Mutating a minibinder against sarcosine oxidase

The target is sarcosine oxidase from Pseudomonadota, possibly a single domain of it: MTETMFNVSPLGGQVYDGAISIADYTTRHRSGLRGAQARSLLIEAGWSVPAHPNEILQTEDRGFVMALSQREFWLLEPTRDALSISISTTAVDKDVYPLFCQSSHCWLVVTGELKSSMMAKLCGVDLSDNAFATGTVAQTQMALINCIIARHEMAGHDVFSLFVDHSLAEYALEVLLDARDEFV

The starting binder, our first template, is: MIFEFWSSAQRREYLRAILSNLRRRMKDLLEAAIYWEQKGNFEKSNKYFAKLRESMEEYRYYYDLLKAA

Predicted structure:
Amino acid sequence: MTETMFNVSPLGGQVYDGAISIADYTTRHRSGLRGAQARSLLIEAGWSVPAHPNEILQTEDRGFVMALSQREFWLLEPTRDALSISISTTAVDKDVYPLFCQSSHCWLVVTGELKSSMMAKLCGVDLSDNAFATGTVAQTQMALINCIIARHEMAGHDVFSLFVDHSLAEYALEVLLDARDEFV
Amino acid sequence: MIFEFWSSAQRREYLRAILSNLRRRMKDLLEAAIYWEQKGNFEKSNKYFAKLRESMEEYRYYYDLLKAA
Repeated sequence: MTETMFNVSPLGGQVYDGAISIADYTTRHRSGLRGAQARSLLIEAGWSVPAHPNEILQTEDRGFVMALSQREFWLLEPTRDALSISISTTAVDKDVYPLFCQSSHCWLVVTGELKSSMMAKLCGVDLSDNAFATGTVAQTQMALINCIIARHEMAGHDVFSLFVDHSLAEYALEVLLDARDEFV
Repeated sequence: MIFEFWSSAQRREYLRAILSNLRRRMKDLLEAAIYWEQKGNFEKSNKYFAKLRESMEEYRYYYDLLKAA
């Protein structure tokens, strides 16, 4: 497994500044675990893990743990060099296996006061401040494609993190930029 | 992707997750292809149909691995 295979973004790492900003974080490091013992393994390793699915929790080292189900957790490390999680020899006889979410999904970070209004054009789920609290995740559809949407604080800013399949990265960006045009 | 440290149960679970993700990807690729077709951009539409065909081949590959596991 080579670093170059994981660190290429179909979107080129671009930042689209504006009243609503959209930044391509696809090459930023992520890893994940799935399995019946994934939660306990993370806790034993000293990670703070969200209590419920569809929650995201900031770690002490400015990373995040996102729970997508009772058995699936993504570790987001936007400010660090590459770090991959691999199943250690101590996990060999456990119901846990790695996810390669860095290579499977693109990651877009949306900021700006009007981001919820922009997203309302694309999503049927209510992503307003009153309905979509910081620290929560929606697994839903954006412009008819599957999207994981996390609301969290990143470097003091309220953000949406959007994750879509890598093959749909350009489509996702294009529909986001089209939706954003109304808010220029 | 190598499974040299995994049990048979871990390999099957991993392959099922890949197949589930590929089903979601194929549905989404179809939606993207239809979106561009409706806008009259057949170059982009054909791009997503090509990605769909590639994903169907990938699905068959992992399906065969699951059946052999």

All structures and effects described here are a model's predictions, plausible but untested by experiment.

Does the binder bind better with Ala32→Asp and Lys44→Tyr? No, it is predicted to bind far worse. In the template, Ala32 on the first helix rests against the target's Tyr171, and Lys44 on the second forms a salt bridge with the target's Glu174. The mutant cannot be placed reliably, perhaps because it sets a charge against an aromatic ring while removing a favorable charge pair.

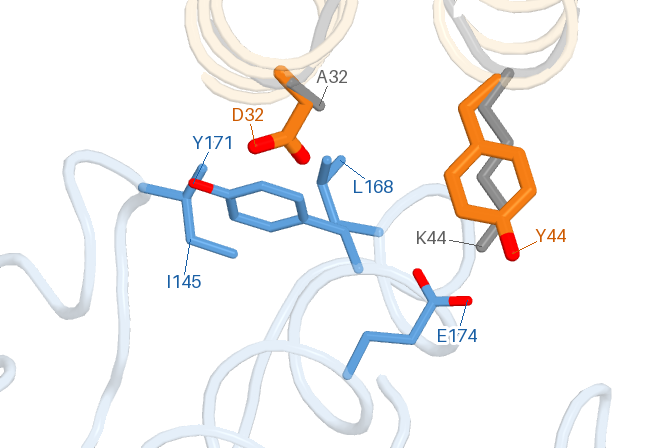
Ala32→Asp and Lys44→Tyr overlaid on the template's pose near target Tyr171 and Glu174, with old side chains gray, new ones orange and target residues blue. Each close-up shows one of several predicted models, with close polar atoms joined by dashes; the description keeps to bonds found in a majority of the models.

Are Tyr14→His and Asp28→Gln deleterious? Yes, binding is predicted to weaken. The binder's Tyr14 lies against the target's Tyr97 and Phe100, whereas histidine finds no lasting partner. Gln28 stays beside the target's Ile145, Asn146 and Leu168 and keeps the hydrogen bond to Asn146's backbone, but loses the one aspartate makes to its side chain. Either loss could matter.

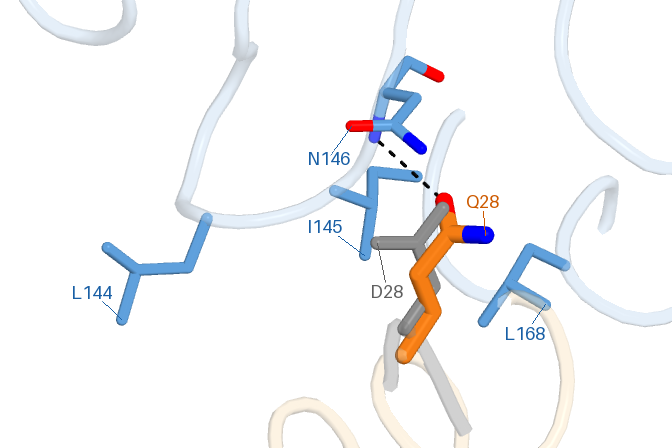
Asp28→Gln beside target Ile145, Asn146 and Leu168.

Briefly, what do Gln10→Tyr, Tyr35→Ile and Trp36→His do to binding? They impair it severely in the model. Tyr10 leans on the target's Lys94 and Asp95 but gives up glutamine's hydrogen bond to the Lys94 backbone. Ile35 still meets the target's Tyr171, while His36 only grazes Glu174, which tryptophan lies against. The lost bond and smaller side chains may share the blame.

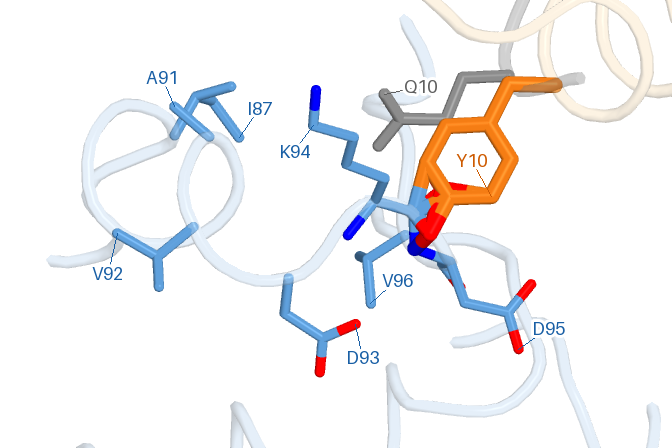
Gln10→Tyr beside the target segment from Ala91 to Val96.

Could you tell me whether Glu13→Pro and Leu29→Phe improve affinity? No, predicted affinity drops sharply. The binder's Glu13 forms a salt bridge with the target's Arg71 and hydrogen-bonds to Tyr97. Proline does neither and tends to disrupt helices. Phe29 retains leucine's contacts with the target's Ser167 and Leu168, but the binder shifts, and its Trp6, Gln10 and Tyr14 lose contacts.

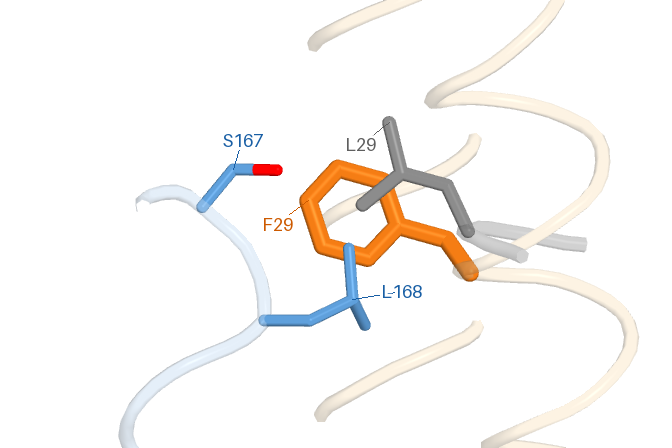
Leu29→Phe beside target Ser167 and Leu168.

Does the binder do better with Glu13→Gln, Arg25→Phe and Lys51→Arg? No, the prediction is far worse. The first two mutations remove the charges that pair with the target's Arg71 and Asp165, and the third replaces a lysine that hydrogen-bonds to the backbone of the target's Ser167. No dependable bound arrangement emerges, so blaming the salt bridges remains an inference.

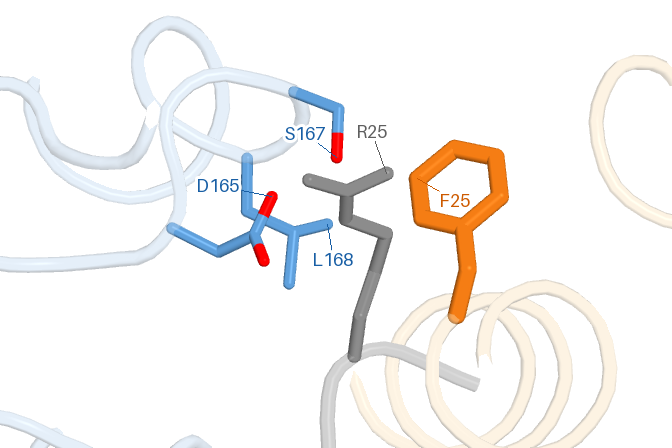
Arg25→Phe near target Asp165, Ser167 and Leu168.

Do Trp6→Tyr and Asp28→Leu harm binding? Yes, they are predicted to be very harmful. The binder's Trp6 sits in a loop against the target's Tyr97 and Pro98, and tyrosine offers less surface. Leucine cannot reproduce Asp28's hydrogen bonds to the target's Asn146. Both explanations are tentative, since the mutant's position is uncertain.

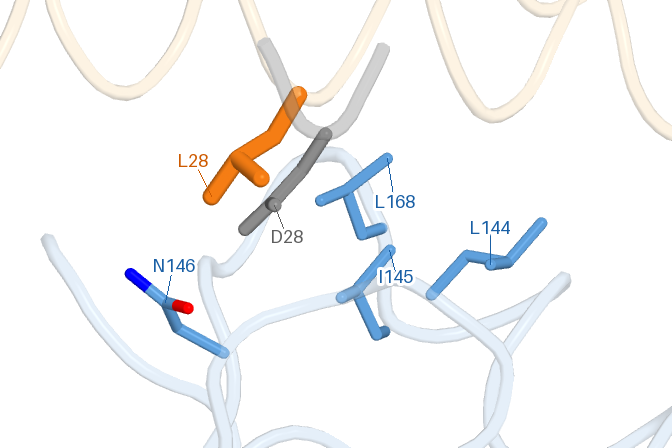
Asp28→Leu near target Ile145, Asn146 and Leu168.

In short, how do Glu13→Arg, Tyr14→Ile and Asp28→Thr affect binding? They greatly impair predicted binding, and the model cannot settle on a complex. Arg13 would bring a positive charge toward the target's Arg71, Ile14 removes the ring beside the target's Tyr97, and Thr28 may be unable to copy aspartate's bonds to Asn146.

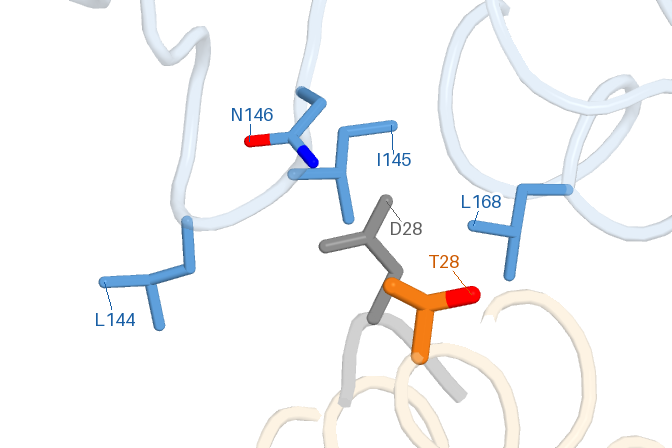
Asp28→Thr near target Ile145, Asn146 and Leu168.

Would Glu13→Phe and Tyr48→Lys raise affinity? No, computed affinity falls steeply. Phenylalanine cannot pair with the target's Arg71, and lysine removes the binder ring that lies against the target's Tyr171 and hydrogen-bonds to its backbone. The mutant has no trustworthy placement, possibly because widely separated parts of the interface suffer together.

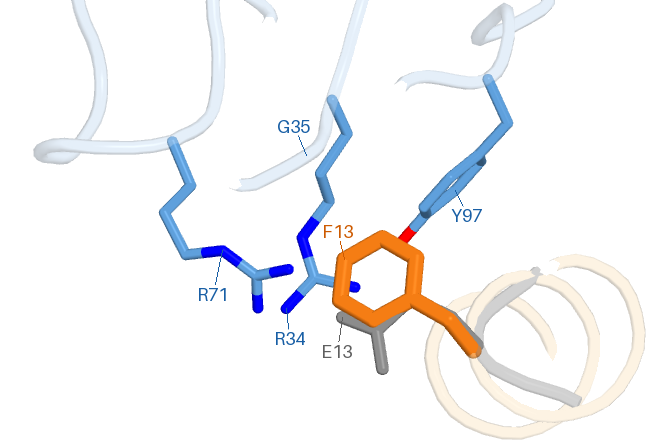
Glu13→Phe overlaid on the template's pose near target Arg71 and Tyr97.

Does the binder bind better with Tyr14→Phe and Trp36→Tyr? No, about the same, by prediction. Phe14 slips away from the target's Tyr97 and Phe100 and just brushes Pro98. Tyr36 adds a hydrogen bond to the target's Glu174 and contact with Tyr171, which the binder's Tyr48 stops lying against. Gains and losses may cancel, and the template stays unchanged.

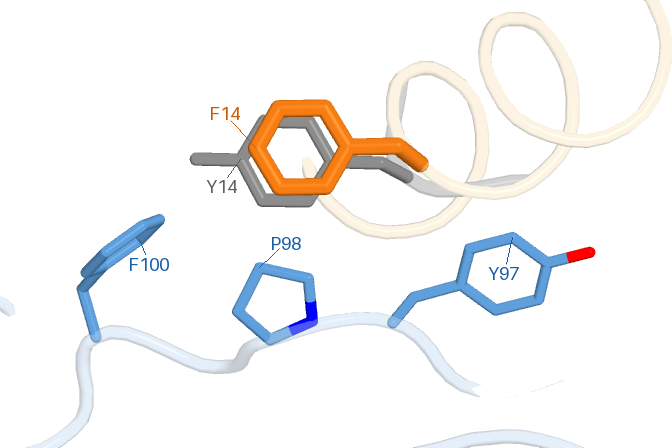
Tyr14→Phe near target Tyr97, Pro98 and Phe100.

Are Gln10→Lys and Tyr14→Phe deleterious? No, they are predicted to be advantageous. Where glutamine bonds only to the backbone of the target's Lys94, Lys10 reaches the backbone of Ala91, Val92, Lys94 and Val96. Its charged tip suits a cluster of carbonyl oxygens, a plausible source of the gain, although lysine is not tested alone. Phe14 keeps contact with the target's Tyr97, and the binder's Trp6 picks up Val92. This mutant becomes the template.

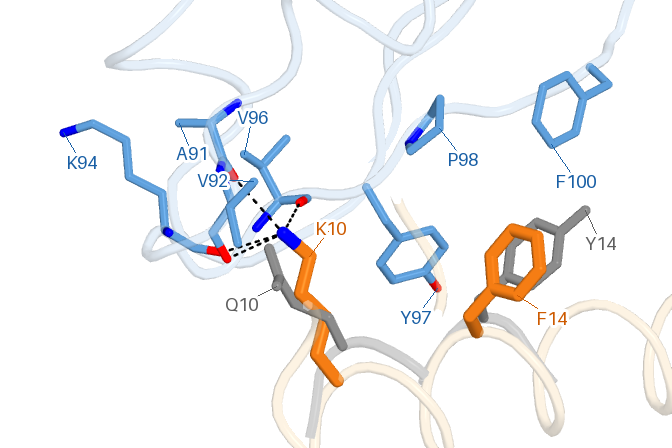
Gln10→Lys and Tyr14→Phe with target Ala91, Val92, Lys94, Val96 and Tyr97.

Briefly, what is the effect of Arg25→Tyr, Asp28→Lys and Lys51→Thr? They badly impair predicted binding. Tyrosine cannot form Arg25's salt bridge to the target's Asp165, lysine reverses the charge beside the target's Asn146, and threonine is probably too short to reach the Ser167 backbone. With the complex left uncertain, these effects cannot be separated.

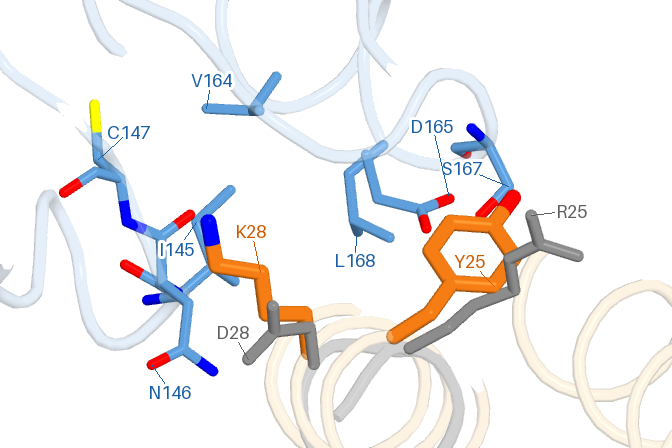
Arg25→Tyr and Asp28→Lys overlaid on the template's pose near target Asn146, Asp165 and Leu168.

Can you tell me whether Asp28→Ala and Lys51→Asn improve affinity? No, it is expected to plunge. Alanine has no polar group to offer the target's Asn146, and asparagine lacks lysine's reach toward the target's Ser167. Again the model finds no convincing placement, which suggests that at least one of these polar anchors matters.

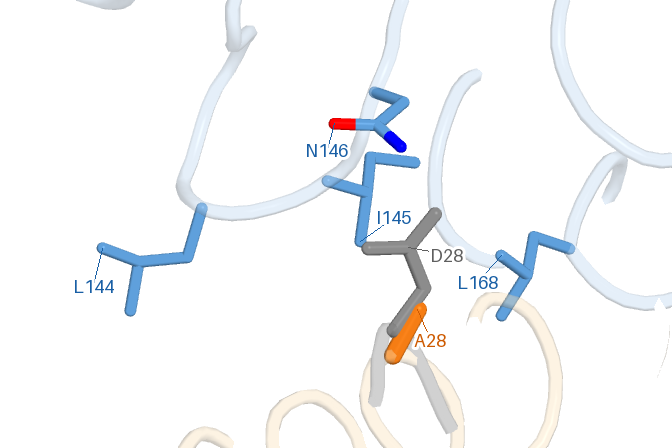
Asp28→Ala near target Ile145, Asn146 and Leu168.

Is binding better with Ile2→Asp, Met26→Ile and Tyr48→Phe? No, it is predicted to be about the same. Asp2 touches the target's Val92 as isoleucine does, and binder position 26 has no regular partner either way. Phe48 loses the backbone hydrogen bond to the target's Tyr171 but stays against that residue, while the binder's Lys51 gains a salt bridge to Glu170. The hydroxyl seems dispensable in this setting, but the template is kept.

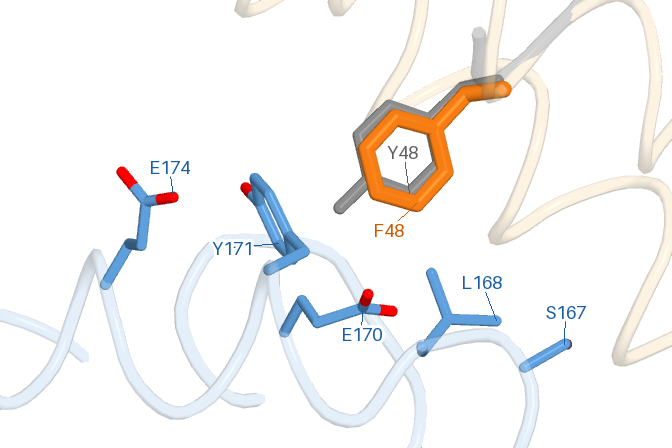
Tyr48→Phe near target Glu170, Tyr171 and Glu174.

Do Ile2→Asn, Glu13→Asp and Ala17→His hurt binding? No, the model finds them advantageous. Asn2 remains against the target's Val92. Asp13 preserves the salt bridge to the target's Arg71 and restores a hydrogen bond to Tyr97 that Glu13 lacks in the current template. His17 trades alanine's contact with Tyr97 for contact and a hydrogen bond with the target's Arg34. These added polar links may explain the gain, and all three mutations enter the template.

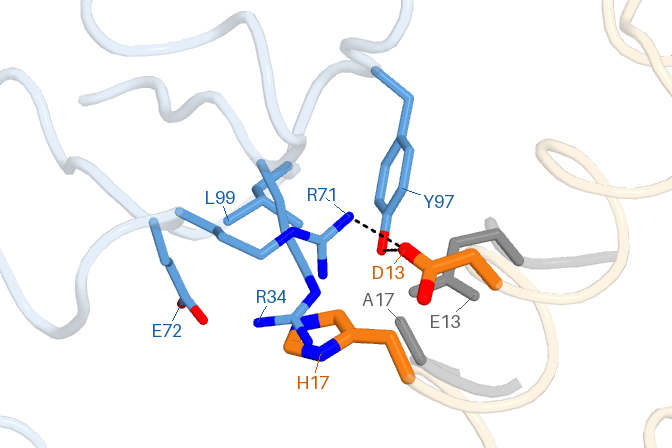
Glu13→Asp and Ala17→His with target Arg34, Arg71 and Tyr97.

What do Asp28→His and Ala32→Leu do to binding? They impair it, according to the prediction. His28 bonds to the backbone of the target's Leu144 and Asn146 but loses the Asn146 side chain. Leu32 still touches the target's Tyr171, yet the binder's Glu31, Tyr35 and Trp36 lose their contacts, as if the added bulk holds this end of the helix away.

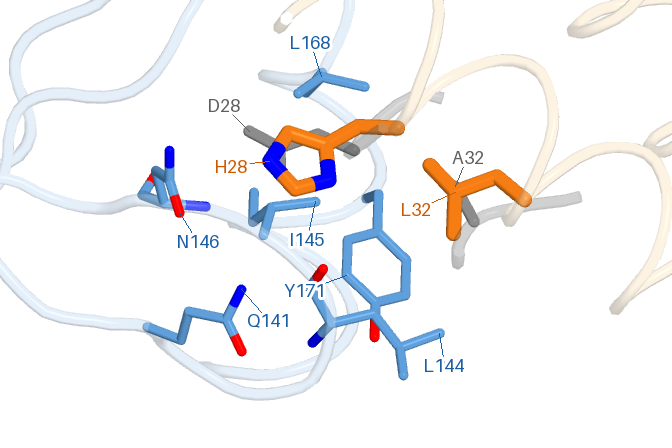
Asp28→His and Ala32→Leu with target Leu144, Asn146 and Tyr171.

The best design carries Ile2→Asn, Gln10→Lys, Glu13→Asp, Tyr14→Phe and Ala17→His. It has a confidently modelled interface and is predicted to bind better than the starting binder.

Its sequence is: MNFEFWSSAKRRDFLRHILSNLRRRMKDLLEAAIYWEQKGNFEKSNKYFAKLRESMEEYRYYYDLLKAA

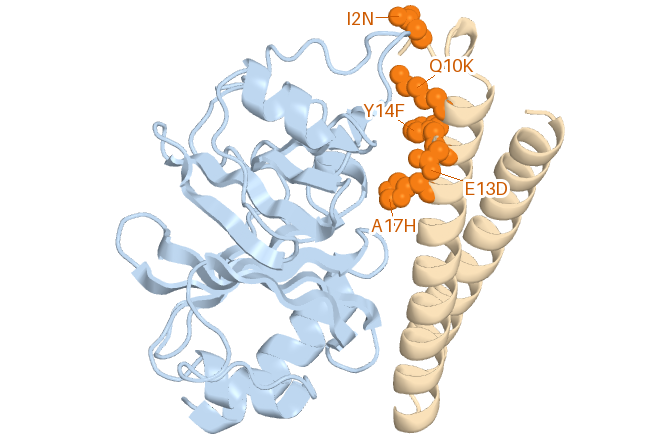
The final complex, with the target pale blue, the binder pale orange and side chains that differ from the start as orange spheres.

What does this target want? Around its Tyr97, the predictions favor aromatic residues at binder positions 6 and 14, lysine at 10 for the backbone between Ala91 and Val96, an acid at 13 for Arg71, and histidine at 17 for Arg34. Further along, they favor keeping binder Arg25 for the target's Asp165, Asp28 for Asn146, and Lys51 for the Ser167 backbone. The target's Tyr171 and Glu174 appear to suit a small residue at binder position 32, large aromatics at 35, 36 and 48, and lysine at 44, with binder Lys47 pairing with Glu170.

The predictions argue against removing the acid at 13, putting charge or bulk at 32, or replacing Lys51. Above all they discourage replacing Asp28, since every mutant that does so fares worse, though less severely when glutamine or histidine preserves the bond to the target's Asn146 backbone. Because mutations always come in groups here, each of these preferences is an inference.